Tuning a minibinder against S-adenosyl-L-homocysteine hydrolase

The starting design was a helical minibinder of 63 residues, lying against a largely helical surface of S-adenosyl-L-homocysteine hydrolase from Erythrobacteraceae. Every structure and binding outcome described here was computed, not measured.

Target sequence, possibly a single domain of the enzyme: MKYLKNFALAASAAALLCVPTTASAGTGDEQIRKLDIMLMVTSLRCRMGSDDFQHHYRKFSANHLSTLNGAARRMEQGMVKRHGSKGAKRKLDQISVGMANQYGQGHPWLGCAELKEITSDLAGSKDPAVLAQAADELLGPRPRSGGRYARR

Starting binder sequence: EDPTVKFFKKMDSSFRKVYFKLLKEILKEAEELLEQGDTTYSKEDIEELKEILKEMEEFMKKQ

The predicted pose of the binder on its target:
Amino acid sequence: MKYLKNFALAASAAALLCVPTTASAGTGDEQIRKLDIMLMVTSLRCRMGSDDFQHHYRKFSANHLSTLNGAARRMEQGMVKRHGSKGAKRKLDQISVGMANQYGQGHPWLGCAELKEITSDLAGSKDPAVLAQAADELLGPRPRSGGRYARR
Amino acid sequence: EDPTVKFFKKMDSSFRKVYFKLLKEILKEAEELLEQGDTTYSKEDIEELKEILKEMEEFMKKQ
Repeated sequence: MKYLKNFALAASAAALLCVPTTASAGTGDEQIRKLDIMLMVTSLRCRMGSDDFQHHYRKFSANHLSTLNGAARRMEQGMVKRHGSKGAKRKLDQISVGMANQYGQGHPWLGCAELKEITSDLAGSKDPAVLAQAADELLGPRPRSGGRYARR
Repeated sequence: EDPTVKFFKKMDSSFRKVYFKLLKEILKEAEELLEQGDTTYSKEDIEELKEILKEMEEFMKKQ
């Protein structure tokens, strides 16, 4: 009888380990592209203060280059299939402009110091899954349960 | 050469256009804030942004 509650807790813990890390084409690649644009834009916003992190963003870009370029290329190819070559170019430009407008005034719930720490951590990571995780945590409203990057 | 300009030259062309446009908007906002007495951006910061934008524009004309 004294171990019955431990089994219930173990079942709950297993459910938490099933966080979806979808490698699905299209949506995953768009999220990675949006993460890249968000970090670029906010790094420009934060350049004029004590929390300038442009050098971390440049390191992030260099260290994840193949993943970032791959996501951008696959996203473009998917847009071409749906909208043709001219339509894809327009859609991709609309997404890039939209992200620049959305984050041009800064991140809605992260300050420059927090973005500096996050970007430094992402730049130093060798784990390819970190980009998808950061995108999931950072590109929408603040996660209720927190996460690896959304936590301070 | 400014590291920002070096990085800009390595960007893909779609990112360069967005990056340049955003920096021009930031410059305009920085100039407005300074006129209002806001000290977030100094005059020196504004002159640096102007020089960076000039170098980026010259690079894009050669592309």

The binder's second helix laid Phe15, Tyr19, Leu22, Leu23 and Ile26 along a hydrophobic strip formed by target Ile37, Met40, Val41 and Leu44. From the first helix, Phe7 rested against target Tyr57, Arg58 and Ser61, while the third helix reached target Met48. Binder Asp12, Glu29 and Glu48 formed salt bridges with target Arg33, Arg45 and Arg47, respectively. Each trial mutated the binder, always building on the best design so far.

The first trial, Tyr19Phe, removed the hydroxyl from a ring that lay against target Met40 and Leu44. Predicted binding was weaker than for the starting design. The variant could not be placed reliably on the target. The hydroxyl may therefore matter, although the original contacts did not show why.

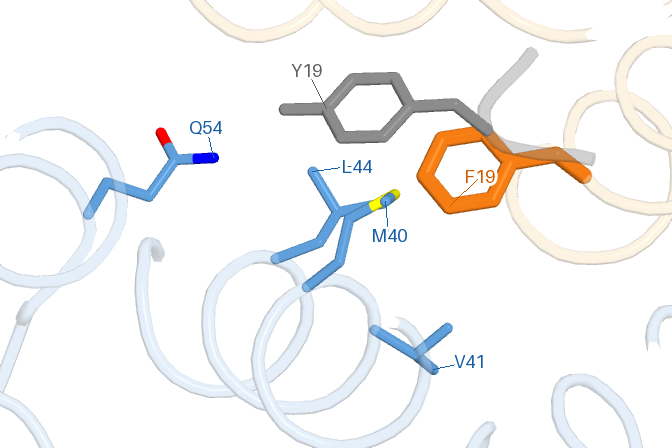
Tyr19Phe is shown with the old side chain in gray, the new one in orange, and target residues including Met40 and Leu44 in blue. Dashes in these pictures mark polar contacts in a single prediction; the text counts only contacts that most of the models share.

Asp12Glu + Ser14Thr lengthened the loop acid paired with target Arg33 and added a methyl group to a second-helix serine that grazed the same arginine. The pair was strongly disfavored by the calculation. No dependable binding arrangement emerged, and the effects of the two mutations could not be separated.

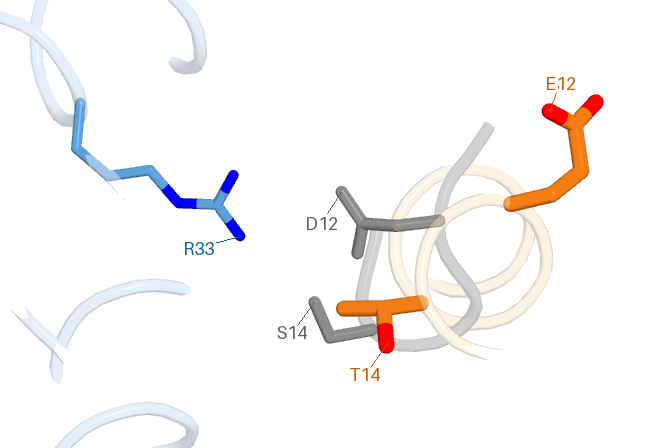
Asp12Glu + Ser14Thr is overlaid on the earlier pose beside target Arg33.

Phe15Asn put a small amide in place of a ring touching target Arg33, Asp36, Ile37 and Met40. It was predicted to be neutral, and the starting design was retained. The binder shifted, with the asparagine hydrogen bonding to target Arg33 and Asp36 while still meeting Met40. Polar contacts plausibly compensated for the lost packing.

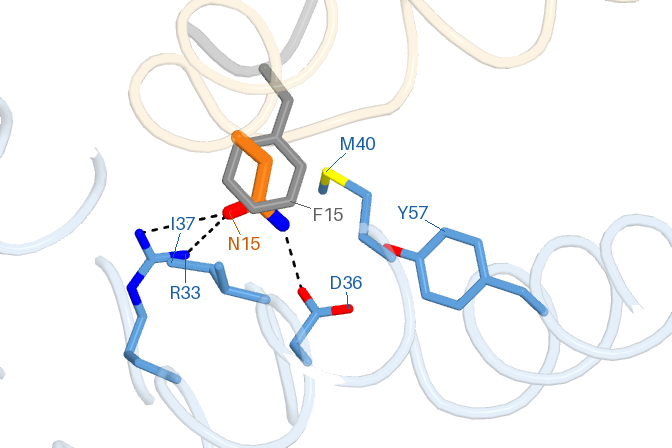
Phe15Asn is shown among target Arg33, Asp36, Ile37 and Met40.

Leu22Tyr + Ile26Val altered successive turns of the second helix, where the leucine touched target Val41 and Leu44 and the isoleucine touched Leu44. The pair was predicted to boost binding greatly and became the best design so far. In a shifted pose, Tyr22 lay against target Val41 and Ala100 and hydrogen bonded to Asn101 and the backbone there, while Val26 met target Arg47. Binder Lys10 gained contacts with target Leu65 and Asn69, and binder Ser14 with target Leu92, although binder Leu23 left target Leu44. The benefit may have come from this broader reseating, and neither mutation could be credited alone.

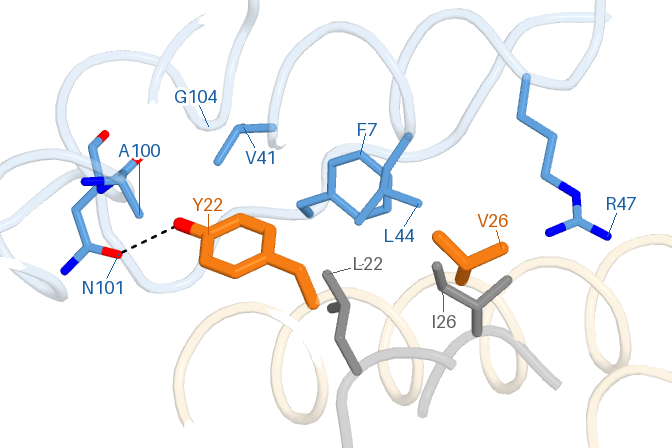
Leu22Tyr + Ile26Val is shown with target Val41, Leu44, Arg47, Ala100 and Asn101.

Asp12Asn + Val26Ile neutralized the acid facing target Arg33 and restored isoleucine where valine had touched target Arg47. Predicted binding was far weaker than for the best design so far. Asn12 found no stable partner, Ile26 settled against target Leu44 and Arg45, and the recently gained contacts of binder Lys10 and Ser14 disappeared. Either the missing salt bridge or the added bulk could have been responsible.

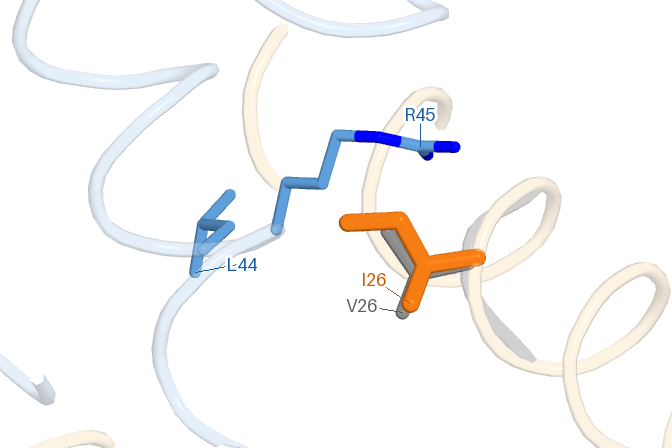
Val26Ile is shown near target Leu44 and Arg45, with the old binder overlaid on the new pose.

Ser13Pro changed a residue at the start of the second helix that had no consistent contact with the target. It was predicted to be highly deleterious. Proline made no lasting contact either, but the binder moved, and its Lys10 and Ser14 lost their partners. Proline restricts the backbone and may have distorted the junction between loop and helix.

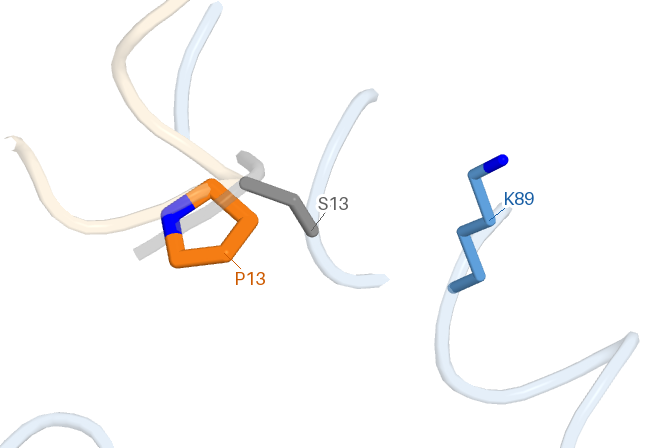
Ser13Pro is shown with target Lys89.

Asp12Met + Glu25Leu replaced two acids with hydrophobic residues, the first paired with target Arg33 and the second lacking a regular partner. The combination was predicted to impair binding severely, and the variant's position on the target was uncertain. Loss of the salt bridge was a reasonable suspect, though a contribution from Glu25Leu could not be excluded.

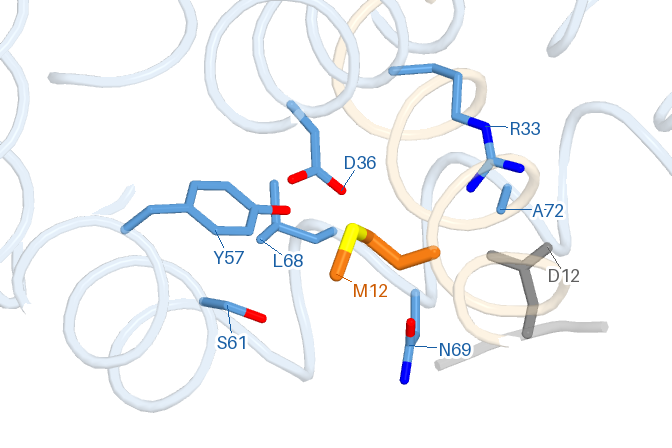
Asp12Met is overlaid on the earlier pose near target Arg33, Asn69 and Ala72.

Met11Arg introduced a positive charge at a loop position that only brushed target Ser61, Leu65 and Asn69. It was predicted to improve binding and was carried forward with Tyr22 and Val26. Arg11 formed a salt bridge with target Asp36, hydrogen bonded to Tyr57, Ser61 and Asn69, and leaned on Leu68. Binder Asp12 also gained contacts with target Asn69 and Ala72. Arginine's reach and hydrogen bond donors apparently suited this polar site well enough to outweigh repulsion from nearby target Arg33.

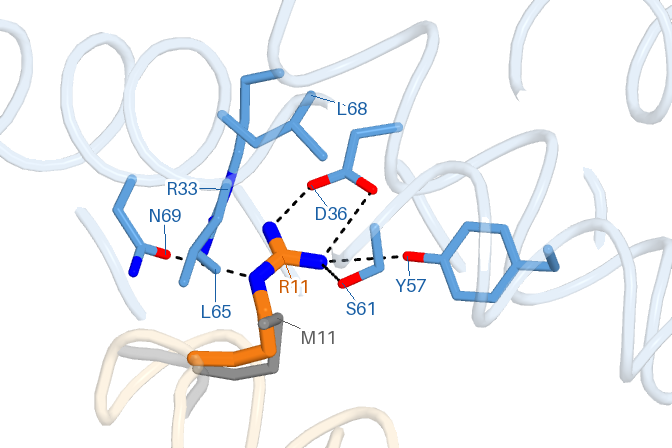
Met11Arg is shown among target Arg33, Asp36, Tyr57, Ser61 and Asn69.

Glu29Gln removed the charge from a second-helix residue that by then paired with target Arg47. Predicted binding was essentially unchanged, and the mutation was not kept. The glutamine only skimmed target Leu9, while binder Tyr22 gained a hydrogen bond to the backbone of target Asn101. This salt bridge seemed dispensable.

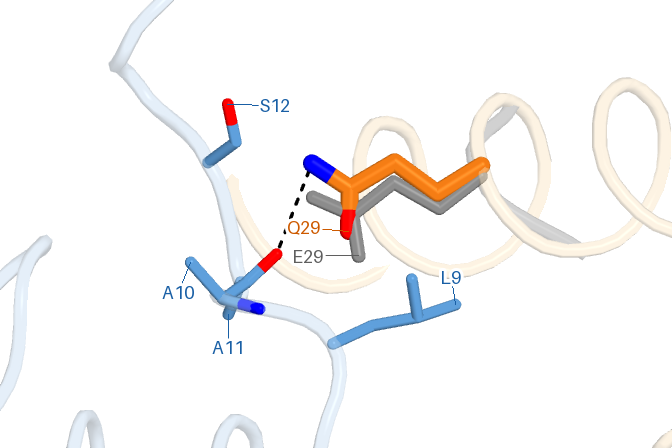
Glu29Gln is shown near target Leu9, with the old binder overlaid on the new pose.

Tyr19Arg + Tyr41Phe changed the ring lying on target Met40 and Leu44, along with a loop tyrosine that hydrogen bonded to target Arg47 and touched Met48. The calculation strongly disfavored the pair and gave no trustworthy pose. Placing a charge on the hydrophobic strip was probably costly, but that effect was not isolated from the loss of the loop hydroxyl.

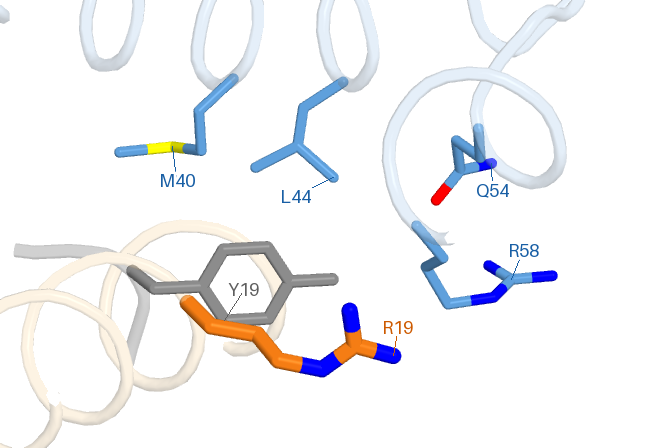
Tyr19Arg is overlaid on the earlier pose beside target Met40 and Leu44.

Asp12Glu on its own lengthened the acid that now contacted target Arg33, Asn69 and Ala72. It was predicted to be neutral, so aspartate stayed. Glutamate preserved the salt bridge, backbone hydrogen bond and packing, suggesting that charge mattered more than length. This cast suspicion on Ser14Thr in the earlier pairing, although that design had lacked Arg11.

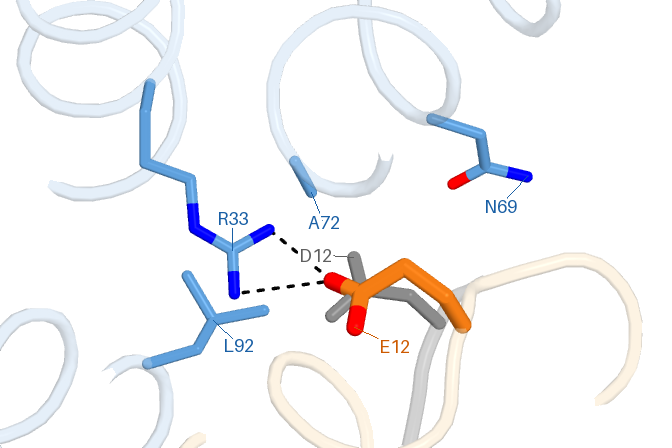
Asp12Glu is shown with target Arg33, Asn69 and Ala72.

Phe7His + Tyr22Thr replaced two aromatic residues, one against target Tyr57, Arg58 and Ser61, the other against target Val41, Ala100 and Asn101. The calculation neither favored nor disfavored the pair, and it was set aside. His7 retained contact with target Arg58, and Thr22 met target Val41 and Leu44. New contacts elsewhere, including a salt bridge from binder Glu29 to target Arg45, may have offset the losses.

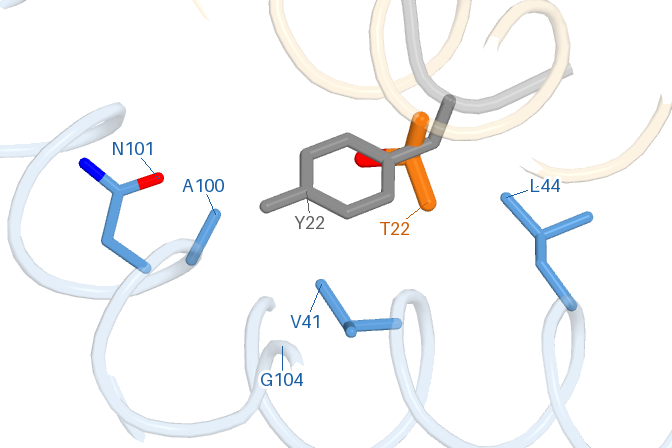
Tyr22Thr is shown with target Val41, Leu44, Ala100 and Asn101.

Lys17Asn shortened and neutralized a second-helix side chain that formed a salt bridge with target Asp93. Predicted binding stayed about level, and lysine was retained. Asparagine hydrogen bonded to the same aspartate, which appeared to be an adequate substitute.

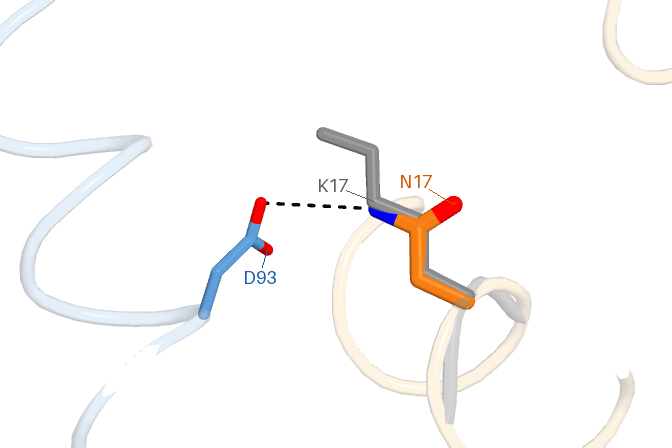
Lys17Asn is shown beside target Asp93, with the old binder overlaid on the new pose.

Asp12Lys + Ser14Ala reversed the charge facing target Arg33 and trimmed a serine that touched target Leu92 and hydrogen bonded to Asp93. Together they were predicted to diminish binding sharply. Lys12 merely rested against target Asn69, and Ala14 kept only target Leu92. Every variant lacking an acid at binder position 12 had fared badly, which implicated the salt bridge, though each carried a second mutation.

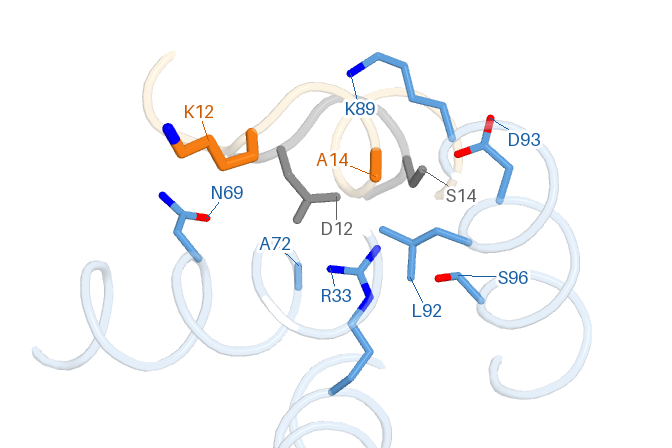
Asp12Lys + Ser14Ala is shown with target Arg33, Asn69, Leu92 and Asp93.

Arg11Glu reversed the charge of the loop residue linking target Asp36, Tyr57, Ser61 and Asn69. Predicted binding was much weaker, and the complex could not be modelled with confidence. Glutamate would presumably repel target Asp36 and could not donate the hydrogen bonds that arginine had supplied.

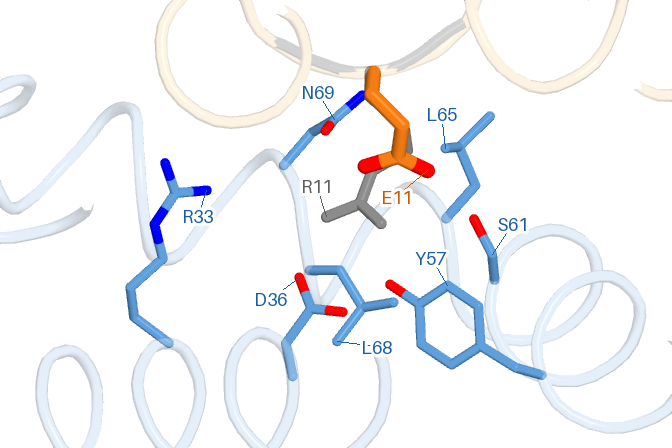
Arg11Glu is overlaid on the earlier pose among target Asp36, Tyr57, Ser61 and Asn69.

Tyr41Trp enlarged the loop ring that hydrogen bonded to target Arg47 and lay on Met48. The mutation was predicted to be neutral and was not adopted. Tryptophan touched both target residues without the hydrogen bond, so a broad aromatic surface seemed sufficient there.

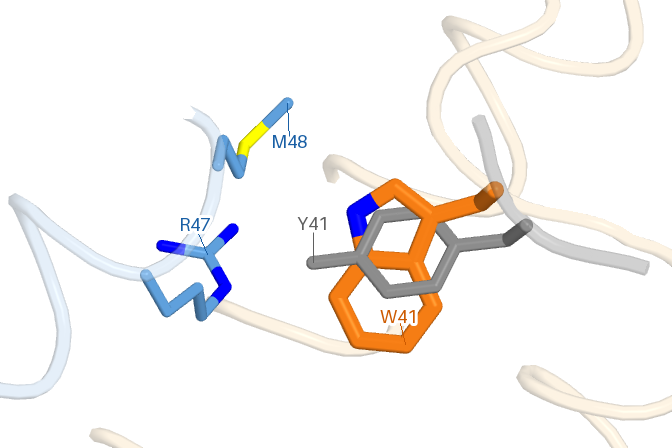
Tyr41Trp is shown beside target Arg47 and Met48.

Ser14Glu + Phe15Met changed the serine beside target Leu92 and Asp93 and the ring that now lay against target Ile37, Met40 and Tyr57. Predicted binding hardly moved, and neither mutation was kept. Glu14 stayed against the same neighbors despite sharing the charge of target Asp93, and binder Lys17 lost its salt bridge. Met15 met target Arg33, Asp36 and Ile37. The contacts did not clearly explain why the charge conflict was tolerated.

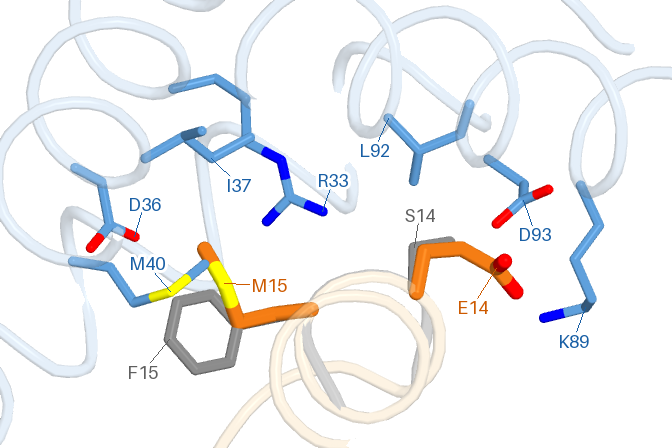
Ser14Glu + Phe15Met is shown near target Arg33, Ile37, Leu92 and Asp93, with the old binder overlaid on the new pose.

Pro3Gln + Val26Asp replaced a first-helix proline in faint contact with target Arg58 and the valine resting on target Arg47. The pair was predicted to be neutral, leaving the best design so far in place. Gln3 remained marginal, while Asp26 kept the packing and added a salt bridge with target Arg47. The cost of drawing an acid out of water may have cancelled that attraction.

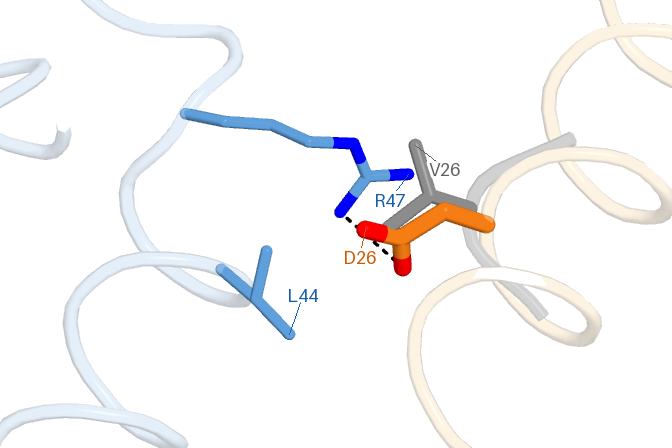
Val26Asp is shown with target Leu44 and Arg47.

The best design overall carried Met11Arg + Leu22Tyr + Ile26Val. Its interface was modelled with confidence, and its predicted binding was far stronger than that of the starting design.

Final binder sequence: EDPTVKFFKKRDSSFRKVYFKYLKEVLKEAEELLEQGDTTYSKEDIEELKEILKEMEEFMKKQ

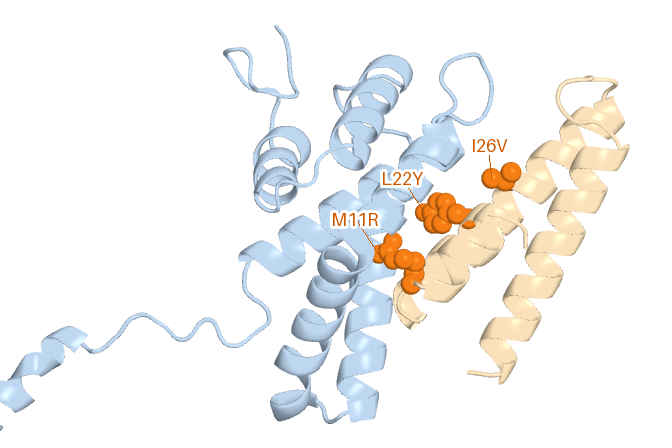
The whole final complex is shown with the target in pale blue, the binder in pale orange, and the side chains changed by Met11Arg + Leu22Tyr + Ile26Val as orange spheres.

Against this target, the predictions favored a binder loop with complementary charges: arginine at position 11, reaching target Asp36 and its polar neighbors, and probably an acid of either length at position 12, facing target Arg33. Along the second helix, they favored tyrosine at position 19, over target Met40 and Leu44, and the combination of Tyr22 with Val26, although threonine at 22 and aspartate at 26 were each tolerated within double mutants. Binder positions 7, 15, 17, 29 and 41 also contacted the target but accepted other side chains, alone or in pairs. The predictions argued against glutamate at binder position 11, proline at 13 and phenylalanine at 19. With less certainty, because the mutations came paired, they also argued against threonine at 14, arginine at 19 and giving up the negative charge at 12.